A phenylalanine, set on a strand amid leucines and prolines, marks the site studied here on ribosomal RNA small subunit methyltransferase G from an unclassified gammaproteobacterium. The binder is a 65-residue miniprotein. All structures and effects on binding are a prediction model's estimates, and none has been measured.

Target sequence: MTLSDSVSTGLQALAQLPALQNYPCQHHAEDFERYLQLLQQWNRTFNLTAIRDAEDQVIRHLLDSLVLLPYLEADRIADVGTGAGLPGIPLAIADPRRQWSLIDSNTKKTRFVTQVKLDLNLHQVTVIHDRVETLSTGPFDQIICRAFKPLDQLVDSLSHLLSADGVILAMIGKPPDREAEAKLSQQGTIALIPLTVPGLNATRFLLTIKPKSRAAGV

Starting binder sequence: MYSEAFEEIIKWVLSRVRPAREDPTIEGREVTIRDPFGNVLQVPLNREREEEVERRLREFARRAQ

The predicted pose of the binder on its target:
Amino acid sequence: MTLSDSVSTGLQALAQLPALQNYPCQHHAEDFERYLQLLQQWNRTFNLTAIRDAEDQVIRHLLDSLVLLPYLEADRIADVGTGAGLPGIPLAIADPRRQWSLIDSNTKKTRFVTQVKLDLNLHQVTVIHDRVETLSTGPFDQIICRAFKPLDQLVDSLSHLLSADGVILAMIGKPPDREAEAKLSQQGTIALIPLTVPGLNATRFLLTIKPKSRAAGV
Amino acid sequence: MYSEAFEEIIKWVLSRVRPAREDPTIEGREVTIRDPFGNVLQVPLNREREEEVERRLREFARRAQ
């Protein structure tokens, strides 16, 4: 099956999900294909992803990213630890009216993501090559992260980048363990959302974390 | 019936309900579950029996399909 056929089949499966029916990703098929082609080309030299098979990349990179579309609510969104641009590039392609900051500390990964931005003419994307701990950019109303840090460290690591009502959107494969859940619940309000990724033989969840507002000067 | 992710959520919530009855520091705590359509289920950990909580979760999951 060609990459084009795999992308088309995957996007058709995505459109069958009731939550995704208002997000017609099919118009962006050429951009998704180009992104995956660039990823395959660069991966030969820089090992940006362990997933080599085109059909698996559609499922585990493209569709696994796009299932987040219904949960995007902010004008300014950060993808922290974006890596090869996941989930940020697929989301920015599908939802170009938002402003996307794709953040990673790894030079080779940010060079790749910058090339994708230029090749696909993604004006809505800003690539930030820096460590989150030292960043002063933002604030962001939503921060997305996938495999960035242990869950119990996310608020401590990211709260300085969040707006007062900001929310962390953490993509995870299993519900938080009891210790992480307890710590996060003390730091703010959490909610767990099941995600369905067509063709994926594993579970996915979105954990939302809204940290408590910082008390004024006390 | 339900996706595997919803079954994991049910197991996760029920694993929280049982200890909450015996630990006063958990009293008044709740778990929040959301679906992709914006529906929210809030489960107070110390108010209902396990089987009643499970029934509410399964009904919520059924509507999310």

At the start, the binder's first helix lies across target Pro175, Pro176, Leu192, Pro194 and Phe205, while its first strand pairs with the backbone of target Leu192. Mutations are always in the binder, and residues numbered above 65 are always the target's. Each mutant is compared with the baseline, the best design so far.

## Mutant 1: R16L and E52D

Binder Arg16, in the first helix, forms a salt bridge with target Glu181, while Glu52, in the second, has no steady target contact. With both mutations predicted affinity rises, and this becomes the baseline. Leu16 gives up the salt bridge but rests against Arg178 and Glu181, and binder Pro36 loosens its contact with target Ala19. Leucine may suit the aliphatic stems of these charged residues, although a contribution from Asp52, still without a contact, cannot be excluded.

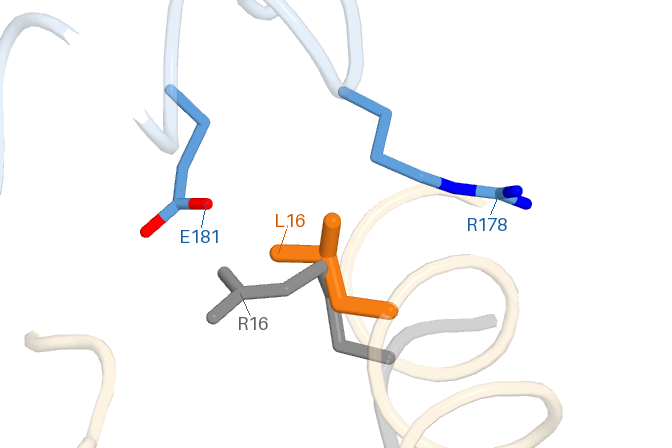
R16L beside target Arg178 and Glu181, with the old side chain gray, the new one orange and target residues blue. The close-ups each come from a single predicted structure, whose polar contacts are dashed; the discussion ignores those that don't recur across predictions.

## Mutant 2: P36W and F37W

In the loop after the binder's first strand, Pro36 grazes target Ala19, Tyr71 and Pro194, and Phe37 leans on target Pro18. The double mutation is predicted to be severely damaging. The model finds no reliable placement for the binder. Adjacent tryptophans may be too bulky here, but their separate effects are unknown.

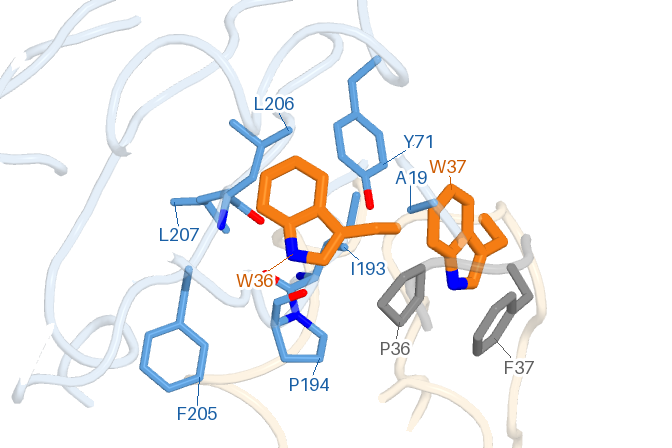
P36W and F37W, laid onto the baseline pose, near target Ala19, Tyr71, Pro194 and Phe205.

## Mutant 3: A5S, L16M and R34P

Binder Ala5 touches target Phe205, Leu16 meets Arg178 and Glu181, and Arg34 contacts Ile193 while hydrogen bonding to Leu192 through its backbone. This mutant ranks far worse, and its binding mode is uncertain. Proline lacks an amide hydrogen and fits strands poorly, so R34P is a plausible cause, though it is not tested alone.

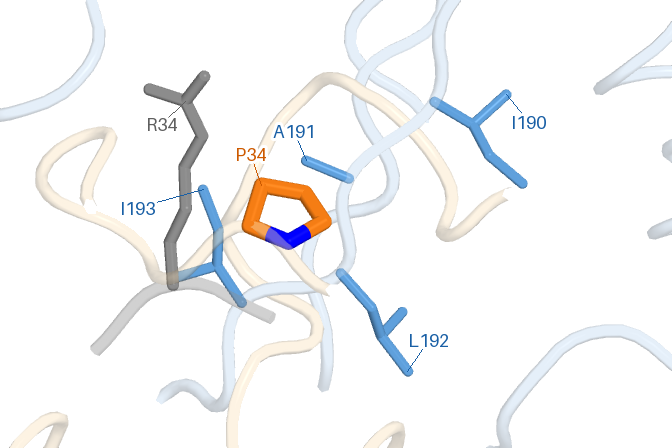
R34P, laid onto the baseline pose, beside target Ile190 to Ile193.

## Mutant 4: E4L

Glu4, early in the binder's first helix, only brushes target Thr203. Predicted binding is essentially unchanged, and the baseline stays. Leu4 is just as peripheral, so the added hydrophobic surface probably has little to cover.

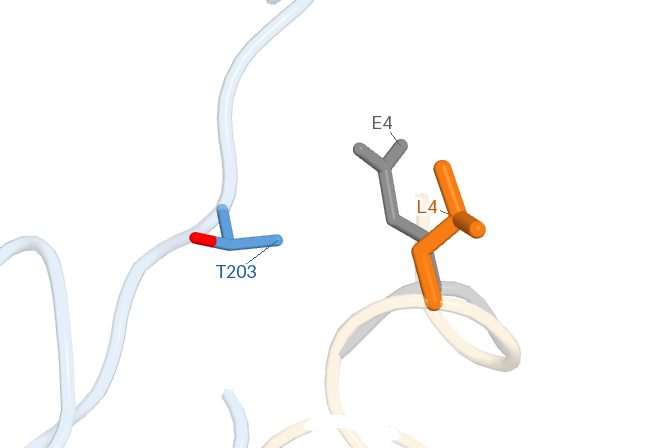
E4L near target Thr203.

## Mutant 5: P36Q

Binder Pro36 sits in its loop at the fringe of target Ala19, Tyr71 and Pro194. The glutamine mutant outperforms the baseline in silico and replaces it. Gln36 lies against target Pro18, suggesting that a longer, flexible side chain reaches a surface that proline cannot.

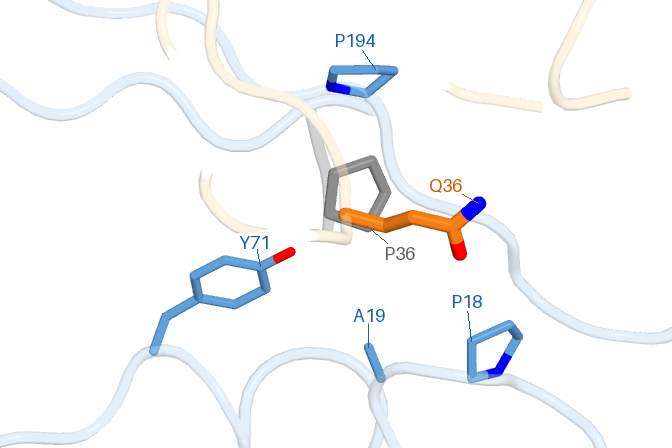
P36Q with target Pro18, Ala19, Tyr71 and Pro194.

## Mutant 6: A5E

Binder Ala5 faces target Thr203 and Phe205 from the first helix. With glutamate there, predicted affinity falls, and the mutation is dropped. Glu5 adds contact with Pro194 and a hydrogen bond to the Arg204 backbone, and binder Arg34 gains Ala191, but binder Ile9 loses Leu192. Partly burying a larger, charged group may cost more than the new contacts return.

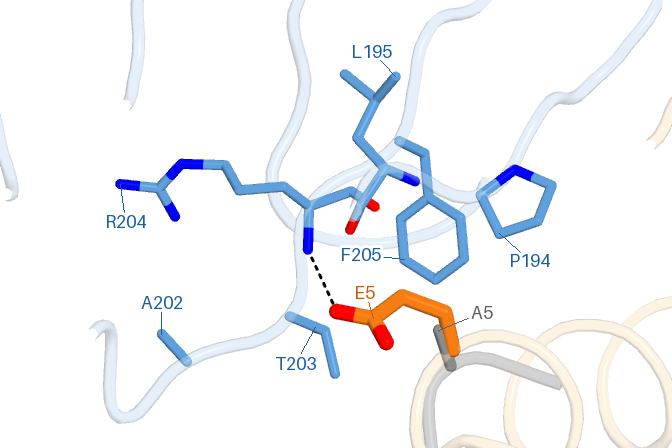
A5E among target Pro194, Thr203, Arg204 and Phe205.

## Mutant 7: I9S

Ile9, in the binder's first helix, covers target Leu192, Pro194 and Phe205. Serine is predicted to be tolerated, without displacing the baseline. Ser9 hardly reaches these residues, and binder Glu8 loses Pro175, but binder Ala5 gains Pro194 and Ile33 gains Leu192. The neighbors may compensate for the missing bulk.

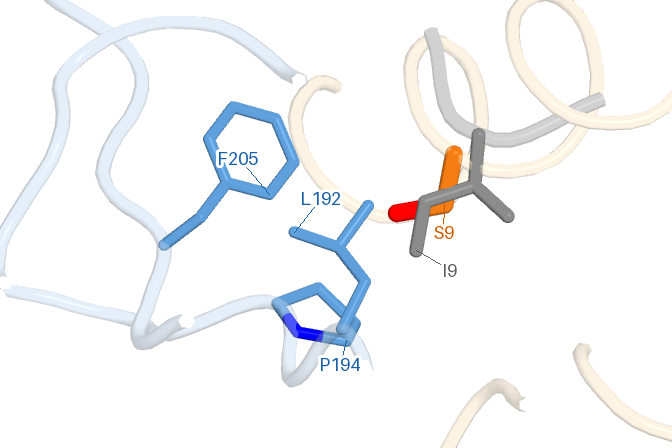
I9S facing target Leu192, Pro194 and Phe205.

## Mutant 8: P19A, R34I and L41I

Binder Pro19, in the first helix, touches target Arg178. Arg34 pairs with the Leu192 backbone and contacts Ile193, while Leu41, in the second strand, has no lasting target contact. Predicted binding is improved, and all three mutations enter the baseline. Binder Ala19 still meets Arg178, Ile41 stays off the interface, and Ile34 keeps the pairing while covering both Ala191 and Ile193. Isoleucine favors strands and matches these nonpolar neighbors, and alanine favors helices, but the gain cannot be assigned to one mutation.

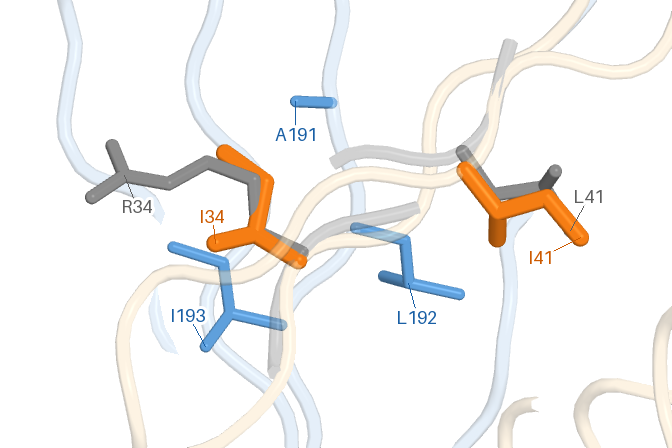
R34I and L41I, with target Ala191, Leu192 and Ile193.

## Mutant 9: I33L

Ile33, in the binder's first strand, makes only glancing contact with target Leu192. The mutant underperforms in silico and is set aside. Leu33 makes the same marginal contact, so the interface offers no explanation, although leucine's lower strand propensity may matter.

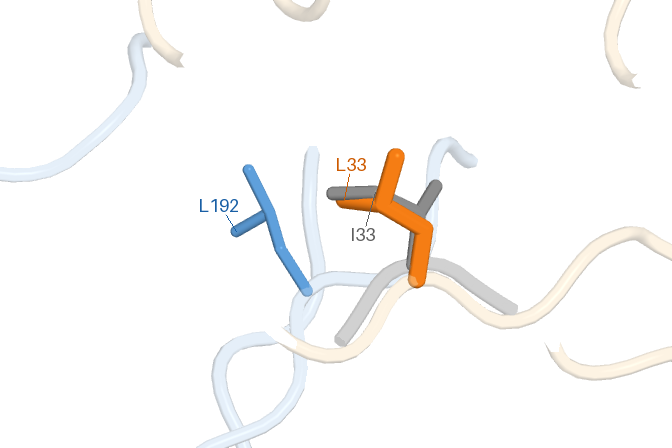
I33L near target Leu192.

## Mutant 10: W12L and A19W

Binder Trp12 spans target Pro175, Pro176, Glu181 and Leu192 and hydrogen bonds to the Pro176 backbone. Further along the helix, Ala19 touches Arg178. The mutant ranks about level with the baseline, which is retained. Leu12 reaches only Pro176 and Arg178, whereas Trp19 spreads over Arg178, Glu179 and Ala182. Binder Ser15 gains a hydrogen bond to Arg178, and binder Arg29 trades its Glu181 salt bridge for a hydrogen bond to the Ala182 backbone. Gains and losses may cancel.

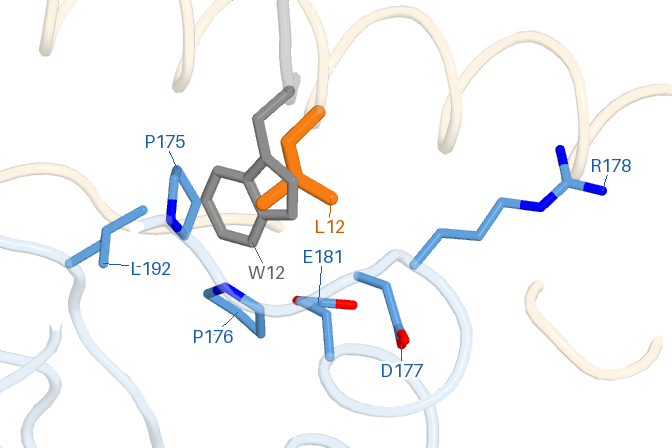
W12L with target Pro175, Pro176, Arg178, Glu181 and Leu192.

## Mutant 11: A5E and D23E

Binder Ala5 rests on target Thr203 and Phe205, and Asp23, in a loop, has no steady target contact. Predicted binding is reduced, so neither mutation is kept. Glu5 again reaches Pro194 and the Arg204 backbone, and Glu23 gains no partner. Binder Met1 loses Asn201 and Ala202, and Tyr2 loses Pro194. Since A5E also ranks worse alone, it is the likelier cause.

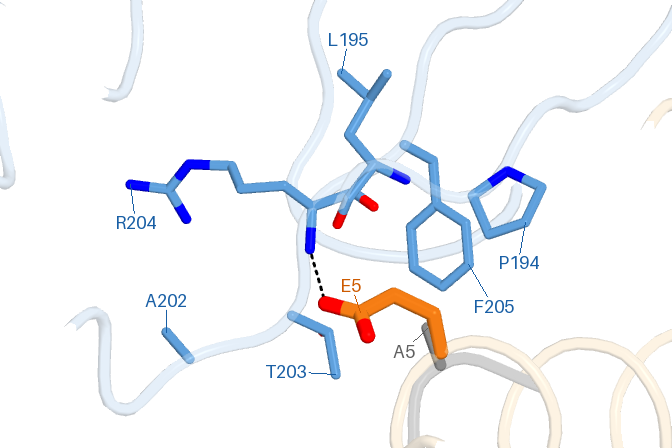
A5E beside target Pro194 and Ala202 to Phe205.

## Mutant 12: F6M, E8A and N39V

In the binder's first helix, Phe6 touches target Pro194, and Glu8 touches Pro175 and Phe205. Asn39, in the second strand, has no stable target contact. The combination ranks worse and is discarded. Met6 keeps Pro194, Ala8 keeps only Phe205, and Val39 stays clear. Binder Ala5 gains Pro194, but Met1 loses Asn201 and Ala202, and Tyr2 loses Pro194. An aromatic ring may fit against proline better than methionine does, though F6M is not isolated.

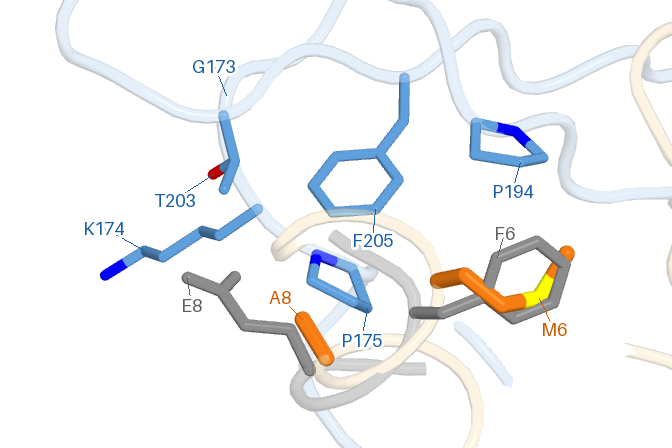
E8A and F6M with target Pro175, Pro194, Thr203 and Phe205.

## Mutant 13: E4P

Binder Glu4 lies at the edge of the interface, just within reach of target Thr203. With proline, predicted affinity falls, and the baseline stands. Pro4 is equally marginal. Binder Ala5 gains Pro194, while Met1 slips from Asn201 and Ala202, and Tyr2 from Pro194. Because leucine is tolerated here, the likely cause is proline reshaping the start of the helix.

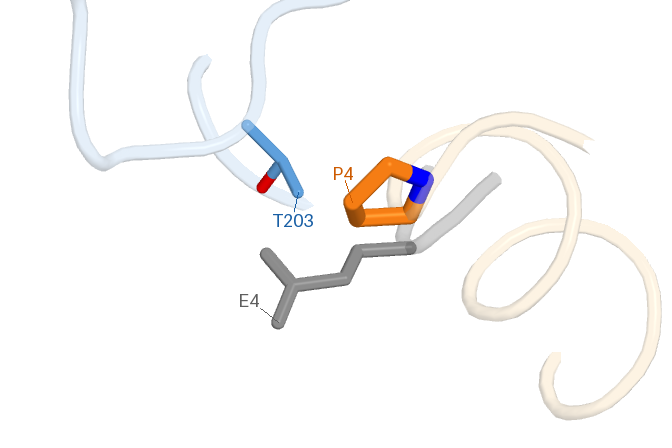
E4P near target Thr203.

## Mutant 14: E8A

Binder Glu8 lies against target Pro175 and Phe205. Alanine is predicted to be tolerated but brings no clear gain, and is not adopted. Ala8 retains only Pro175, so the glutamate appears dispensable. The decline in mutant 12 therefore probably involves F6M or N39V.

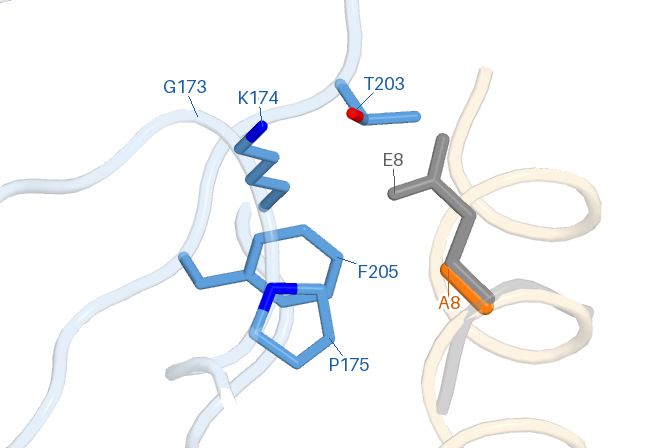
E8A with target Pro175, Thr203 and Phe205.

## Mutant 15: I9P

Binder Ile9 sits within the first helix, over target Leu192, Pro194 and Phe205. Predicted binding is sharply reduced, and the mutant is rejected. Pro9 keeps Leu192 and Phe205 but not Pro194, and binder Met1 and Tyr2 lose their contacts with Asn201, Ala202 and Pro194. As serine is tolerated, helix distortion is a likelier explanation than lost bulk.

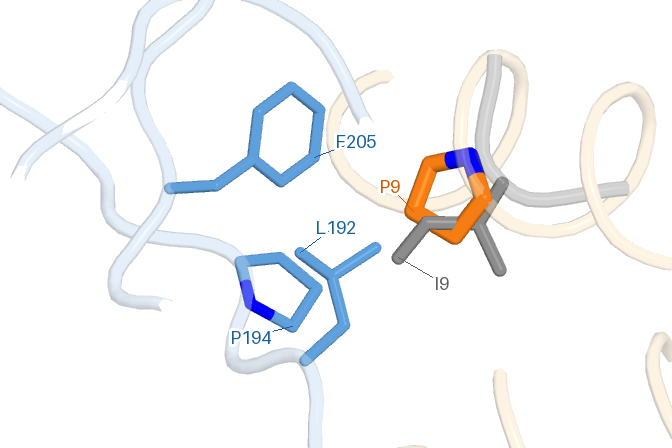
I9P facing target Leu192, Pro194 and Phe205.

## The final design

The best design is mutant 8, which carries R16L, P19A, R34I, P36Q, L41I and E52D. It ranks far better than the start, and its interface is predicted with confidence.

Final binder sequence: MYSEAFEEIIKWVLSLVRAAREDPTIEGREVTIIDQFGNVIQVPLNREREEDVERRLREFARRAQ

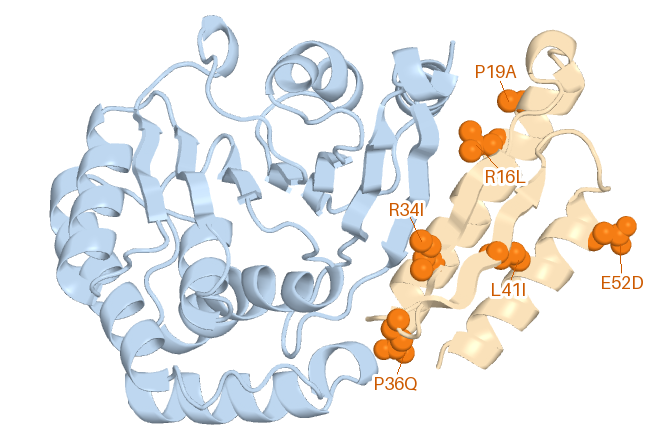
The final complex, with the target pale blue, the binder pale orange and side chains that differ from the start as orange spheres.

## What the predictions favor

The predictions favor an intact helix over target Leu192, Pro194 and Phe205, with a strand paired to Leu192 through binder positions 32 and 34. Position 5 does better with alanine than glutamate, and Phe6 and Ile9 cover the nonpolar patch, although serine at 9 and alanine at 8 are each tolerated. Binder Met1 and Tyr2 extend the interface, and several lower-ranking mutants lose their contacts. Trp12 covers target Pro175 and Pro176, and its replacement is tolerated in the one mutant tried, which adds Trp19.

On the strand, isoleucine is preferred to leucine at 33. Ile34 against target Ala191 and Ile193, and Leu16 against Arg178 and Glu181, both fit well, though each arrives with other mutations. Binder Arg29 supplies a salt bridge to Glu181, and Gln36, the only gain isolated by a single mutation, joins Phe37 on target Pro18.

The predictions argue against proline at binder positions 4 and 9 and probably 34, glutamate at 5, and paired tryptophans at 36 and 37.